Nanobody variants against a DUF3887 domain-containing protein

The target was a DUF3887 domain-containing protein from Prevotellaceae.

Target sequence: MKKSIFLSSVFLSLLLISCGQKHDAEKLISNFLDNNLVDNDIREKTFSDIDSTFYINDSIVNAMRTNARTNRLVKKEAQYGTEKVSGKLLFMSVKYRKNDGTMQKFTFYMDPELEEIVAFKQDAI

Starting nanobody, numbered sequentially along the chain: QVQLVESGGGLVQAGGSLRLSCAASGYIDDDYNFGWFRQAPGKEREGVAAMYGYLNLTLYADSVKGRFTISRDKGKNTVYLQMDSLKPEDTATYYCAASDSDNIGKPWDHWGQGTQVTVSS

Predicted starting complex, target first:
């Protein structure tokens, strides 16, 4: 009885932590889109599960940032976190509908604490 | 289905050169990513060079910078690794790998069978 209540509380806390991390990533991405994307009339956002990678380095981050600027996906003064990658990044994709009815998909890379967007890239639909 | 076939490996003396080829078949657009990896006996597979098409980015392992060059001939759907100033420590099986542009930070999707490079002193 008391042990069962304790175990149920621990499981619920773990589930909330997992939901909280995904939710924090979704908010971080949504804020970035709202503040930094050139075409930000966004509808029907769908997010992937959150994942992690150790295989993104500073050169890849800088290339993603340059690509986004060169293709005019982001405003000139887009706000990113540090470009210095110390190891693990978290990533999540978002798919949404643009104003003209077409679909757009991006993958966002974030610091492990989910404080800032590090980079993003456009994906094929 | 993307398929990759490496060729051009062989035996060469230290200081020599080889050019590896990776013929790709299947649907591959201009934004595809390609990589060369190598594995020596008893060692883990390591990245040698990569070309990220969408990002227009080329990367090299520190151990091969200035000696190796990755390139792509889109007309022939072939990726090359030019290897100059070869050293005995470059002896390995060399693998070509490819992934679509969405696959950055994830394991590579497609791999060739490998081609042996042996550099004698």
């Amino acid at each position: 009885m008391k042990k069962s209540i304790f175990l149920s509380s621990v499981f619920l806390s773990l589930l909330l932590i997992s939901c909280g991390q995904k939710h924090d990533a979704e908010k971080l991405i949504s804020n970035f889109l709202d503040n930094n994307l050139v075409d930000n009339d966004i509808r029907e956002k769908t997010f992937s599960d959150i994942d992690s990678t150790f295989y993104i380095n500073d050169s890849i981050v800088n290339a993603m940032r340059t690509n986004a600027r060169t293709n005019r996906l982001v405003k000139k003064e887009a706000q990113y976190g540090t470009e210095k990658v110390s190891g693990k990044l978290l990533f999540m994709s978002v798919k949404y509908r643009k104003n003209d009815g077409t679909m757009q998909k991006f993958t966002f890379y974030m610091d492990p604490e989910l404080e800032e967007i590090v980079a993003f890239k456009q994906d094929a639909i | 289905q993307v398929q990759l076939v490496e060729s051009g490996g062989g035996l060469v003396q230290a200081g020599g050169s080889l050019r590896l080829s990776c013929a790709a078949s299947g649907y591959i657009d201009d934004d595809y990513n390609f990589g060369w990896f190598r594995q020596a006996p008893g060692k883990e597979r390591e990245g040698v060079a990569a070309m990220y098409g969408y990002l227009n980015l080329t990367l090299y392992a520190d151990s091969v910078k200035g000696r190796f060059t990755i390139s792509r001939d889109k007309g022939k759907n072939t990726v090359y690794l030019q290897m100059d100033s070869l050293k005995p420590e470059d002896t390995a099986t060399y693998y070509c790998a490819a992934s679509d542009s969405d696959n950055i930070g994830k394991p590579w999707d497609h791999w060739g069978q490998g081609t042996q490079v042996t550099v004698s002193s």

All structures and binding outcomes here were computed, and none was measured in an assay.

1. The CDR3 mutations p.Lys106Tyr and p.Pro107Glu were predicted to destabilize the complex relative to the starting nanobody, the first incumbent. Tyr106 lay against target Phe91, as the lysine had, and Glu107 hydrogen-bonded to target Tyr55, where the proline had made no lasting contact. These contacts did not explain the setback.

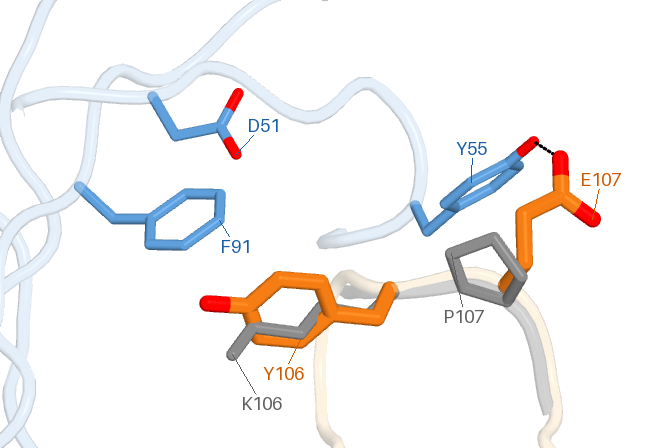
Mutations p.Lys106Tyr and p.Pro107Glu near target Asp51, Tyr55 and Phe91, with old side chains gray, new ones orange and target residues blue. The close-ups each come from a single predicted structure, whose polar contacts are dashed; a bond that most other predictions lack is treated as absent in the text.

2. Combining p.Leu59Trp in CDR2 with p.Ile104Lys in CDR3 was predicted to destabilize the complex severely. No reliable binding arrangement emerged. In the incumbent, Leu59 touched target Ile60, while Ile104 rested against target Met64 and Lys121 and made a backbone hydrogen bond to target Tyr109. Placing a positive charge beside methionine and another lysine was plausibly costly, though the bulky tryptophan could also have interfered.

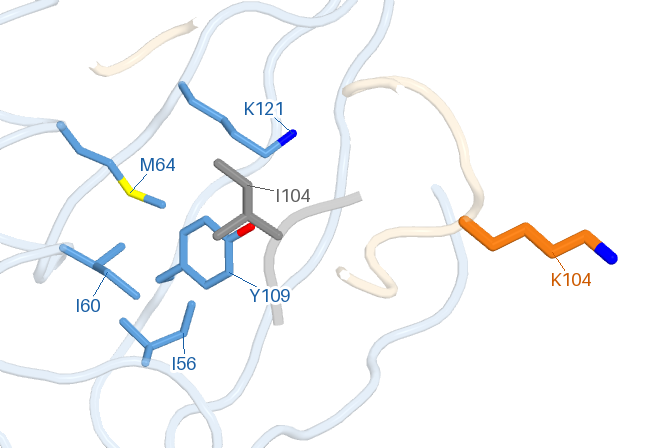
Mutation p.Ile104Lys, overlaid on the incumbent's pose, with target Ile56, Ile60, Met64, Tyr109 and Lys121.

3. With p.Leu55Val in CDR2 and p.Gly105Leu in CDR3, the prediction was a strongly destabilized complex. The variant could not be placed with confidence. Leu55 had covered Ala63 and Met64 on a target helix, which the shorter valine might have struggled to reach. Gly105 had hydrogen-bonded through its backbone to target Thr53, and leucine may have fitted poorly there.

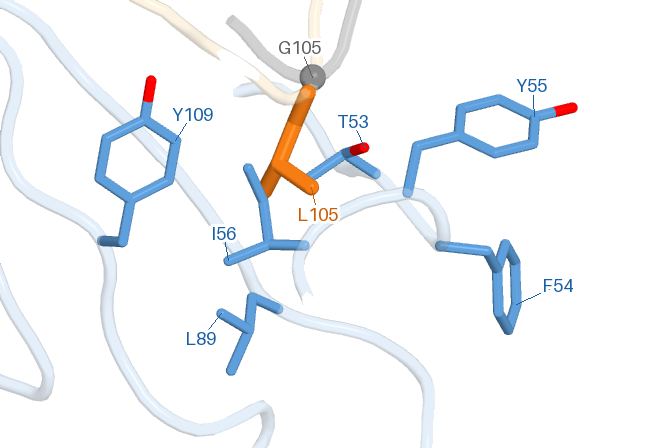
Mutation p.Gly105Leu, overlaid on the incumbent's pose, with target Thr53, Phe54, Tyr55, Ile56, Leu89 and Tyr109.

4. The CDR3 pair p.Ser101Arg and p.Asp102Ala was predicted to destabilize the complex. Ser101 had only grazed target Lys121, whereas Arg101 hydrogen-bonded to the backbone of target Gln122. Ala102 kept the backbone bond to Lys121 but lost the aspartate's contact with target Asp123 and its hydrogen bond to the backbone of target Ala124. Binder Ile104 also left target Met64. These losses apparently outweighed any relief from separating the like charges of Asp102 and Asp123.

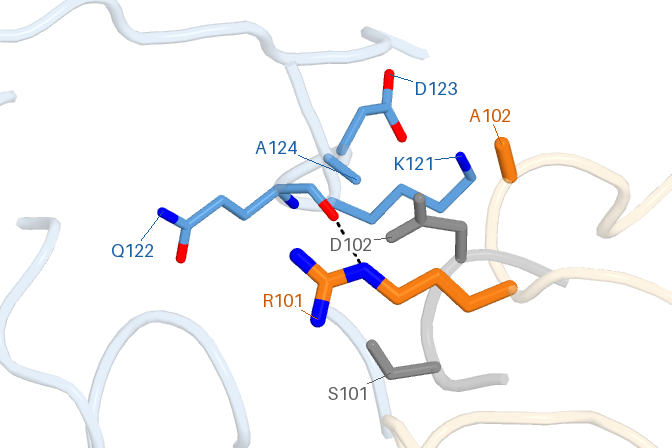
Mutations p.Ser101Arg and p.Asp102Ala with target Lys121, Gln122, Asp123 and Ala124.

5. Together, p.Gly105Asp and p.Lys106Arg in CDR3 were predicted to stabilize the complex, and this variant became the incumbent. Asp105 preserved the backbone bond to target Thr53 and added side-chain packing against target Phe91 and Tyr109. Position 106 left Phe91, its arginine forming a salt bridge with target Asp51 and a hydrogen bond to the backbone of target Ser52. Binder Ile104 exchanged its backbone bond to Tyr109 for packing against that residue and target Ile56, and binder Pro107 settled against target Tyr55. The loop seemed to fit more fully, although neither mutation could be credited alone.

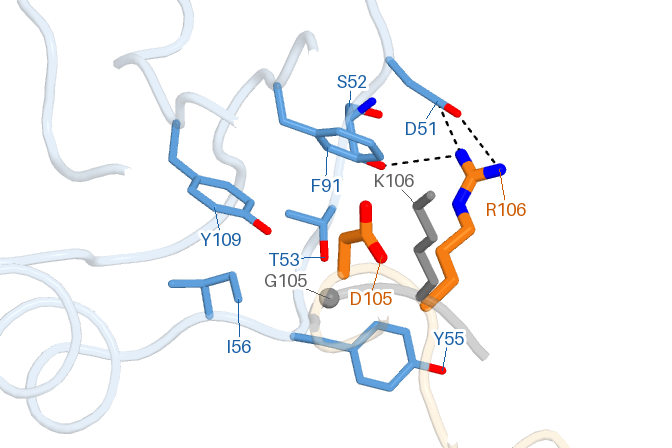
Mutations p.Gly105Asp and p.Lys106Arg with target Asp51, Ser52, Thr53, Tyr55, Ile56, Phe91 and Tyr109.

6. Introducing p.Asn103Ser and p.Arg106Tyr into CDR3 was predicted to destabilize the complex relative to the new incumbent. Neither residue at 103 engaged the target steadily. Tyr106 hydrogen-bonded to target Asp51 and the Ser52 backbone and lay against target Asp51 and Phe91, but could not form a salt bridge. Losing that charge pairing may have contributed, or the ring may have suited the site poorly despite its contacts.

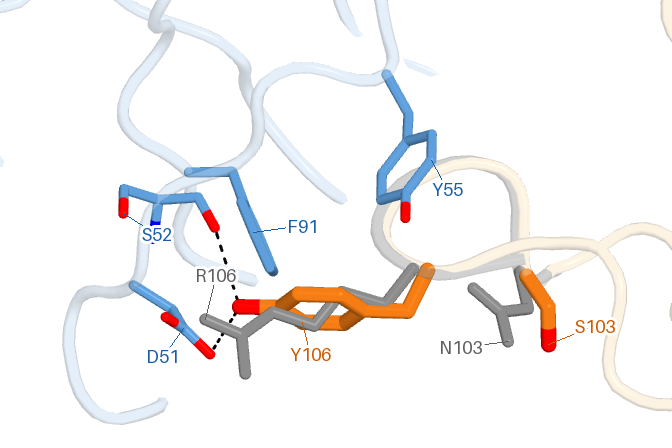
Mutations p.Asn103Ser and p.Arg106Tyr with target Asp51, Ser52, Tyr55 and Phe91.

7. For p.Tyr54Phe in CDR2 with p.Ile104Leu in CDR3, the predicted effect was to destabilize the complex. Phe54 stayed against target Asn67 but lacked the tyrosine's side-chain and backbone hydrogen bonds to it. Leu104 retained target Met64 and Lys121 while losing Ile56 and Tyr109. Both changes were chemically conservative, yet each gave something up, and moving the branch point at 104 may have spoiled a shape-specific fit.

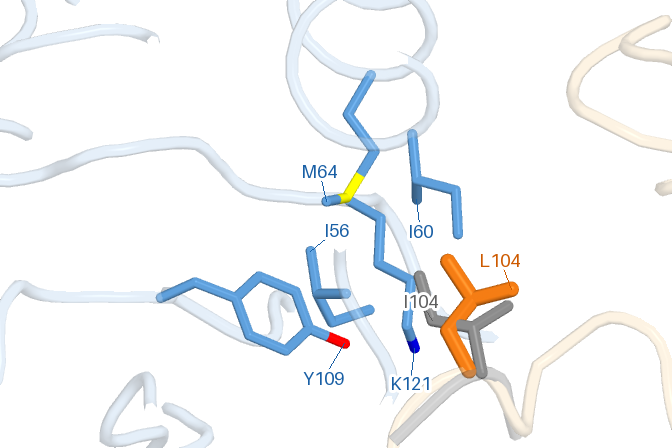
Mutation p.Ile104Leu with target Ile56, Ile60, Met64, Tyr109 and Lys121.

8. The variant carrying p.Leu55Pro in CDR2 and p.Asp105Ile in CDR3 was predicted to destabilize the complex greatly. Its position on the target was uncertain. Proline removed the leucine that had reached target Ala63 and Met64, and it constrained the backbone. Isoleucine put a branched hydrocarbon where aspartate had fitted beside target Thr53, Phe91 and Tyr109. As in variant 3, the two positions changed together, so either could have been responsible.

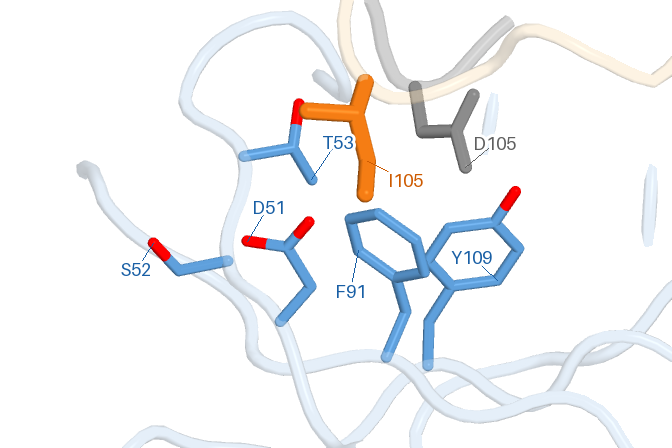
Mutation p.Asp105Ile, overlaid on the incumbent's pose, with target Asp51, Ser52, Thr53, Phe91 and Tyr109.

9. Pairing p.Leu57Lys in CDR2 with p.Pro107Leu in CDR3 was predicted to destabilize the complex sharply. No dependable model of the bound state resulted. Leu57 had lain across target Ile60 and Ala63, a nonpolar patch presumably ill suited to lysine's charge. Replacing Pro107 also removed the ring that had rested against target Tyr55.

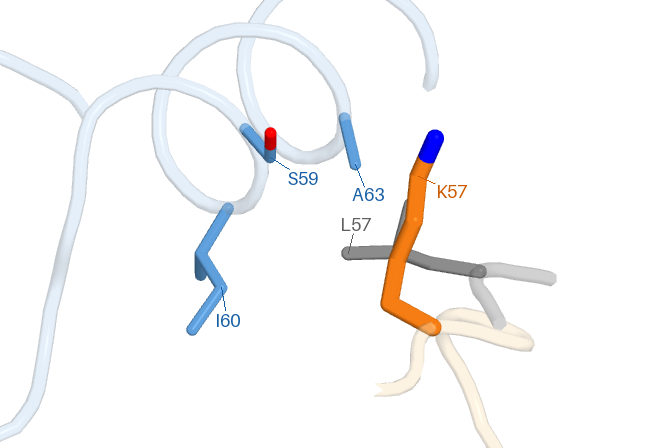
Mutation p.Leu57Lys with target Ser59, Ile60 and Ala63.

10. The CDR3 mutations p.Ser99Gln and p.Asp100Gly were predicted to stabilize the complex, and both were carried forward in a new incumbent. Neither position made a lasting target contact before or after. Elsewhere, binder Leu55 gained target Asn67, binder Asp105 gained target Ile56, and binder Ile104 gained target Ile60 while releasing Tyr109. The effect was probably indirect, perhaps because glycine's flexibility or the removal of a negative charge let the loop settle differently.

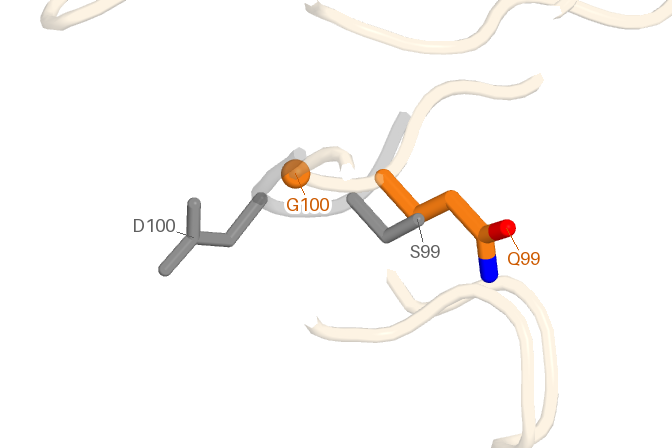
Mutations p.Ser99Gln and p.Asp100Gly, with no target residue close enough to be drawn.

11. A heavily destabilized complex was predicted for p.Tyr52Lys in CDR2 with p.Asp102Trp in CDR3. The variant found no convincing placement. Tyr52 had set its ring against target Ile60, a hydrophobic partner unlikely to favor lysine. Tryptophan was far larger than Asp102 and may not have fitted along target Lys121, Asp123 and Ala124.

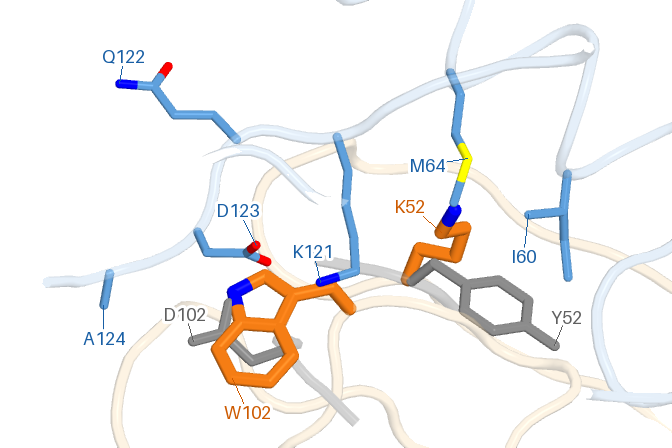
Mutations p.Tyr52Lys and p.Asp102Trp, overlaid on the incumbent's pose, with target Ile60, Met64 and Lys121 through Ala124.

12. The combination of p.Asn103Ser and p.Pro107Glu in CDR3 was predicted to leave the complex about as stable as before, and the incumbent stood. Position 103 again had no steady partner, and Glu107 lay against target Tyr55 as the proline had. Their tolerance here pointed toward Tyr106 as the likelier liability in variants 1 and 6, although the backgrounds differed.

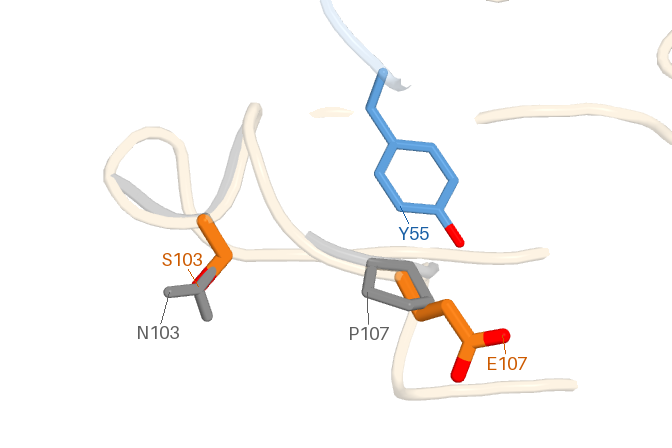
Mutations p.Asn103Ser and p.Pro107Glu with target Tyr55.

13. Making p.Leu59Gly in CDR2 along with p.Asp102Ser in CDR3 was predicted to destabilize the complex markedly. Binder Leu59 had by then been touching target Ser59, and glycine lost that contact. Ser102 kept only the backbone bond to target Lys121, giving up target Asp123 and Ala124, while binder Ile104 parted from target Met64. The same losses had accompanied Ala102, suggesting that the aspartate helped hold CDR3 in place.

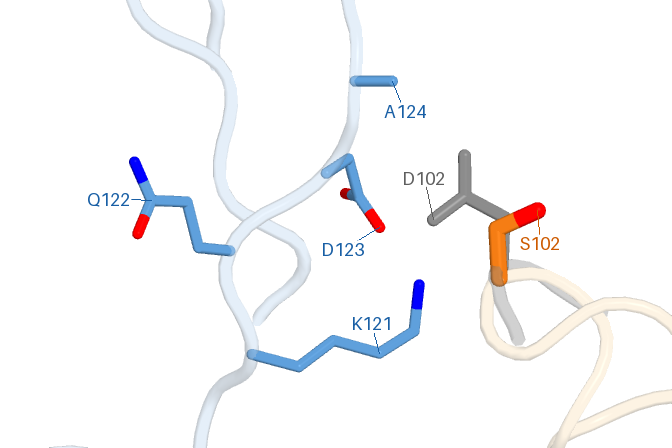
Mutation p.Asp102Ser with target Lys121, Gln122, Asp123 and Ala124.

14. Mutations p.Tyr52Asn in CDR2 and p.Ser101Phe in CDR3 were predicted to destabilize the complex severely. The bound arrangement was left unresolved. Asparagine offered little hydrophobic surface to replace the tyrosine ring on target Ile60, and phenylalanine added bulk where serine had just brushed target Lys121. Both replacements of Tyr52 thus fared badly, though neither was tested alone.

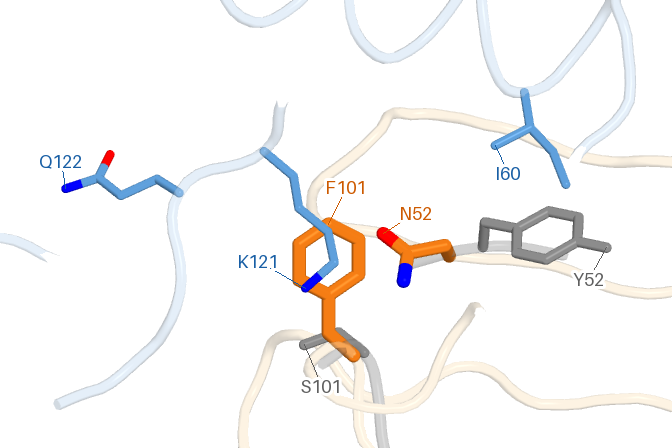
Mutations p.Tyr52Asn and p.Ser101Phe with target Ile60, Lys121 and Gln122.

15. In CDR2, p.Tyr54His with p.Leu55Tyr was predicted neither to stabilize nor to destabilize the complex appreciably, so the incumbent remained. His54 only skimmed target Asn67, losing the tyrosine's hydrogen bond. The binder's new Tyr55 covered target Ala63, Met64 and Asn67 as leucine had, although binder Leu57 slipped off Ala63. Position 55 apparently had room for an aromatic ring, and the bond from Tyr54 seemed dispensable in this pairing.

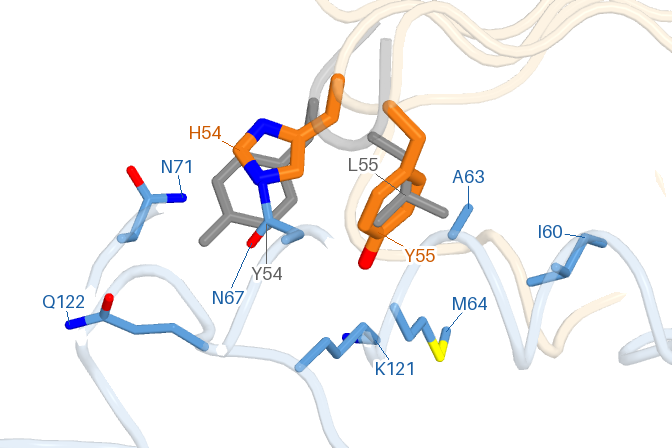
Mutations p.Tyr54His and p.Leu55Tyr with target Ile60, Ala63, Met64, Asn67, Asn71, Lys121 and Gln122.

16. Predicted stability was essentially unchanged by p.Tyr54Lys in CDR2 with p.Ile104Val in CDR3, and neither was kept. Lys54 made a backbone hydrogen bond to target Asn67 and also bonded to the backbone of target Gln122. Val104 held target Ile56, Ile60 and Lys121 but lost Met64, and binder Leu55 lost Asn67. Valine shares isoleucine's branching next to the backbone, which might explain why it kept Ile56 when leucine had not.

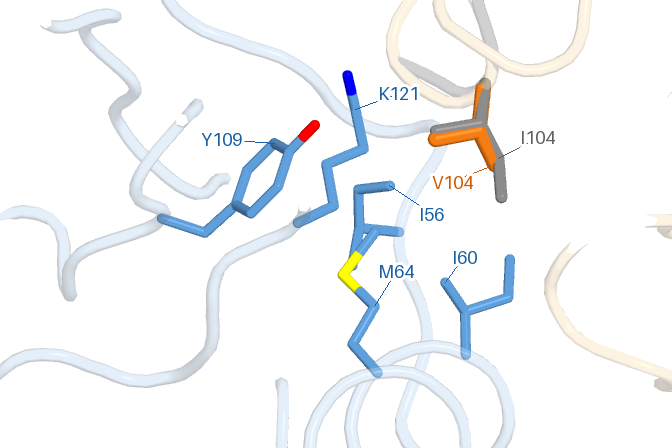
Mutation p.Ile104Val with target Ile56, Ile60, Met64, Tyr109 and Lys121.

17. With p.Leu57Met in CDR2 and p.Arg106Gln in CDR3, the complex was predicted to be about equally stable, and the incumbent was retained. Met57 preserved the hydrophobic contacts with target Ile60 and Ala63 and extended to target Ser59. In this incumbent Arg106 only grazed target Asp51 and Tyr55, and Gln106 was similarly loose near target Tyr55 and Phe91. The earlier salt bridge therefore appeared inessential.

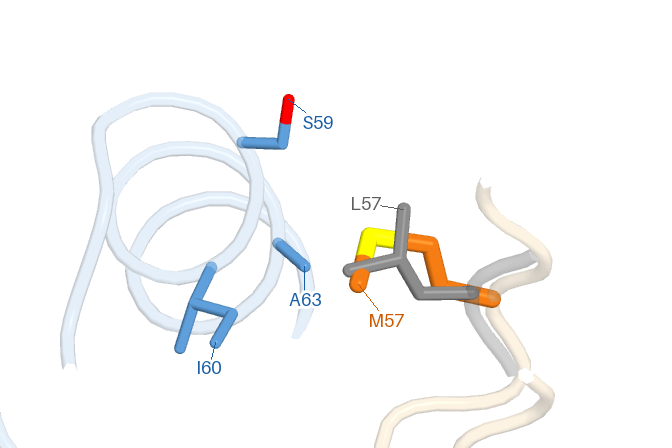
Mutation p.Leu57Met with target Ser59, Ile60 and Ala63.

18. Joining p.Ile28Thr in CDR1 to p.Arg106Tyr in CDR3 was predicted to destabilize the complex. Position 28 had no steady target contact with either residue. Tyr106 lay against target Phe91, but binder Leu55 lost target Asn67, binder Asp102 lost its backbone bond to target Lys121, and binder Asp105 lost its packing against target Thr53. Since glutamine had been tolerated, the ring's bulk or rigidity seemed a likelier cause than the missing charge.

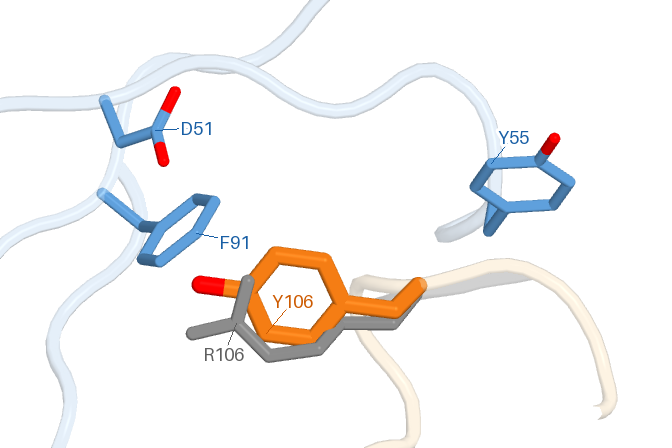
Mutation p.Arg106Tyr with target Asp51, Tyr55 and Phe91.

The best design overall was variant 10, carrying p.Ser99Gln, p.Asp100Gly, p.Gly105Asp and p.Lys106Arg. It was predicted to form a much more stable complex than the starting nanobody, with a confidently modelled interface.

Final sequence: QVQLVESGGGLVQAGGSLRLSCAASGYIDDDYNFGWFRQAPGKEREGVAAMYGYLNLTLYADSVKGRFTISRDKGKNTVYLQMDSLKPEDTATYYCAAQGSDNIDRPWDHWGQGTQVTVSS

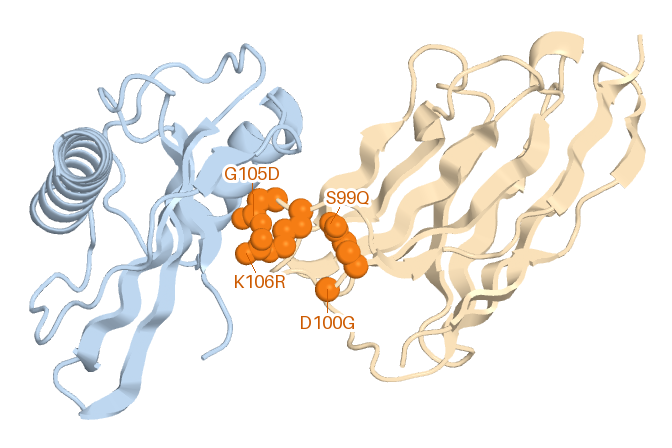
The whole final complex, with the target pale blue, the binder pale orange and side chains that differ from the start as orange spheres.

The predictions favored a binder that covered the target helix bearing Ile60, Ala63 and Met64 with hydrophobic CDR2 side chains. These were tyrosine at 52, leucine or tyrosine at 55, and leucine or methionine at 57, with Leu59 at the edge. Binder position 54, near target Asn67, accepted tyrosine, histidine or lysine in the combinations tried.

In CDR3, the predictions favored Asp102 along target Lys121 to Ala124, despite the nearby like charge, and isoleucine or valine at 104 among target Ile56, Ile60 and Lys121. They also favored Asp105, which in the final model hydrogen-bonded to target Thr53 and Tyr109 and nestled against target Ile56 and Phe91. Arginine or glutamine suited position 106, and proline or glutamate suited 107 beside target Tyr55. The Gln99 and Gly100 pair appeared to help without direct contact.

The changes to avoid, with the caution that all were tested in pairs, were lysine at the hydrophobic positions 52, 57 and 104, replacement of Tyr52, Leu59 or Asp102, valine or proline at 55, leucine at 104, branched hydrocarbons at 105, arginine or phenylalanine at 101, and tyrosine at 106.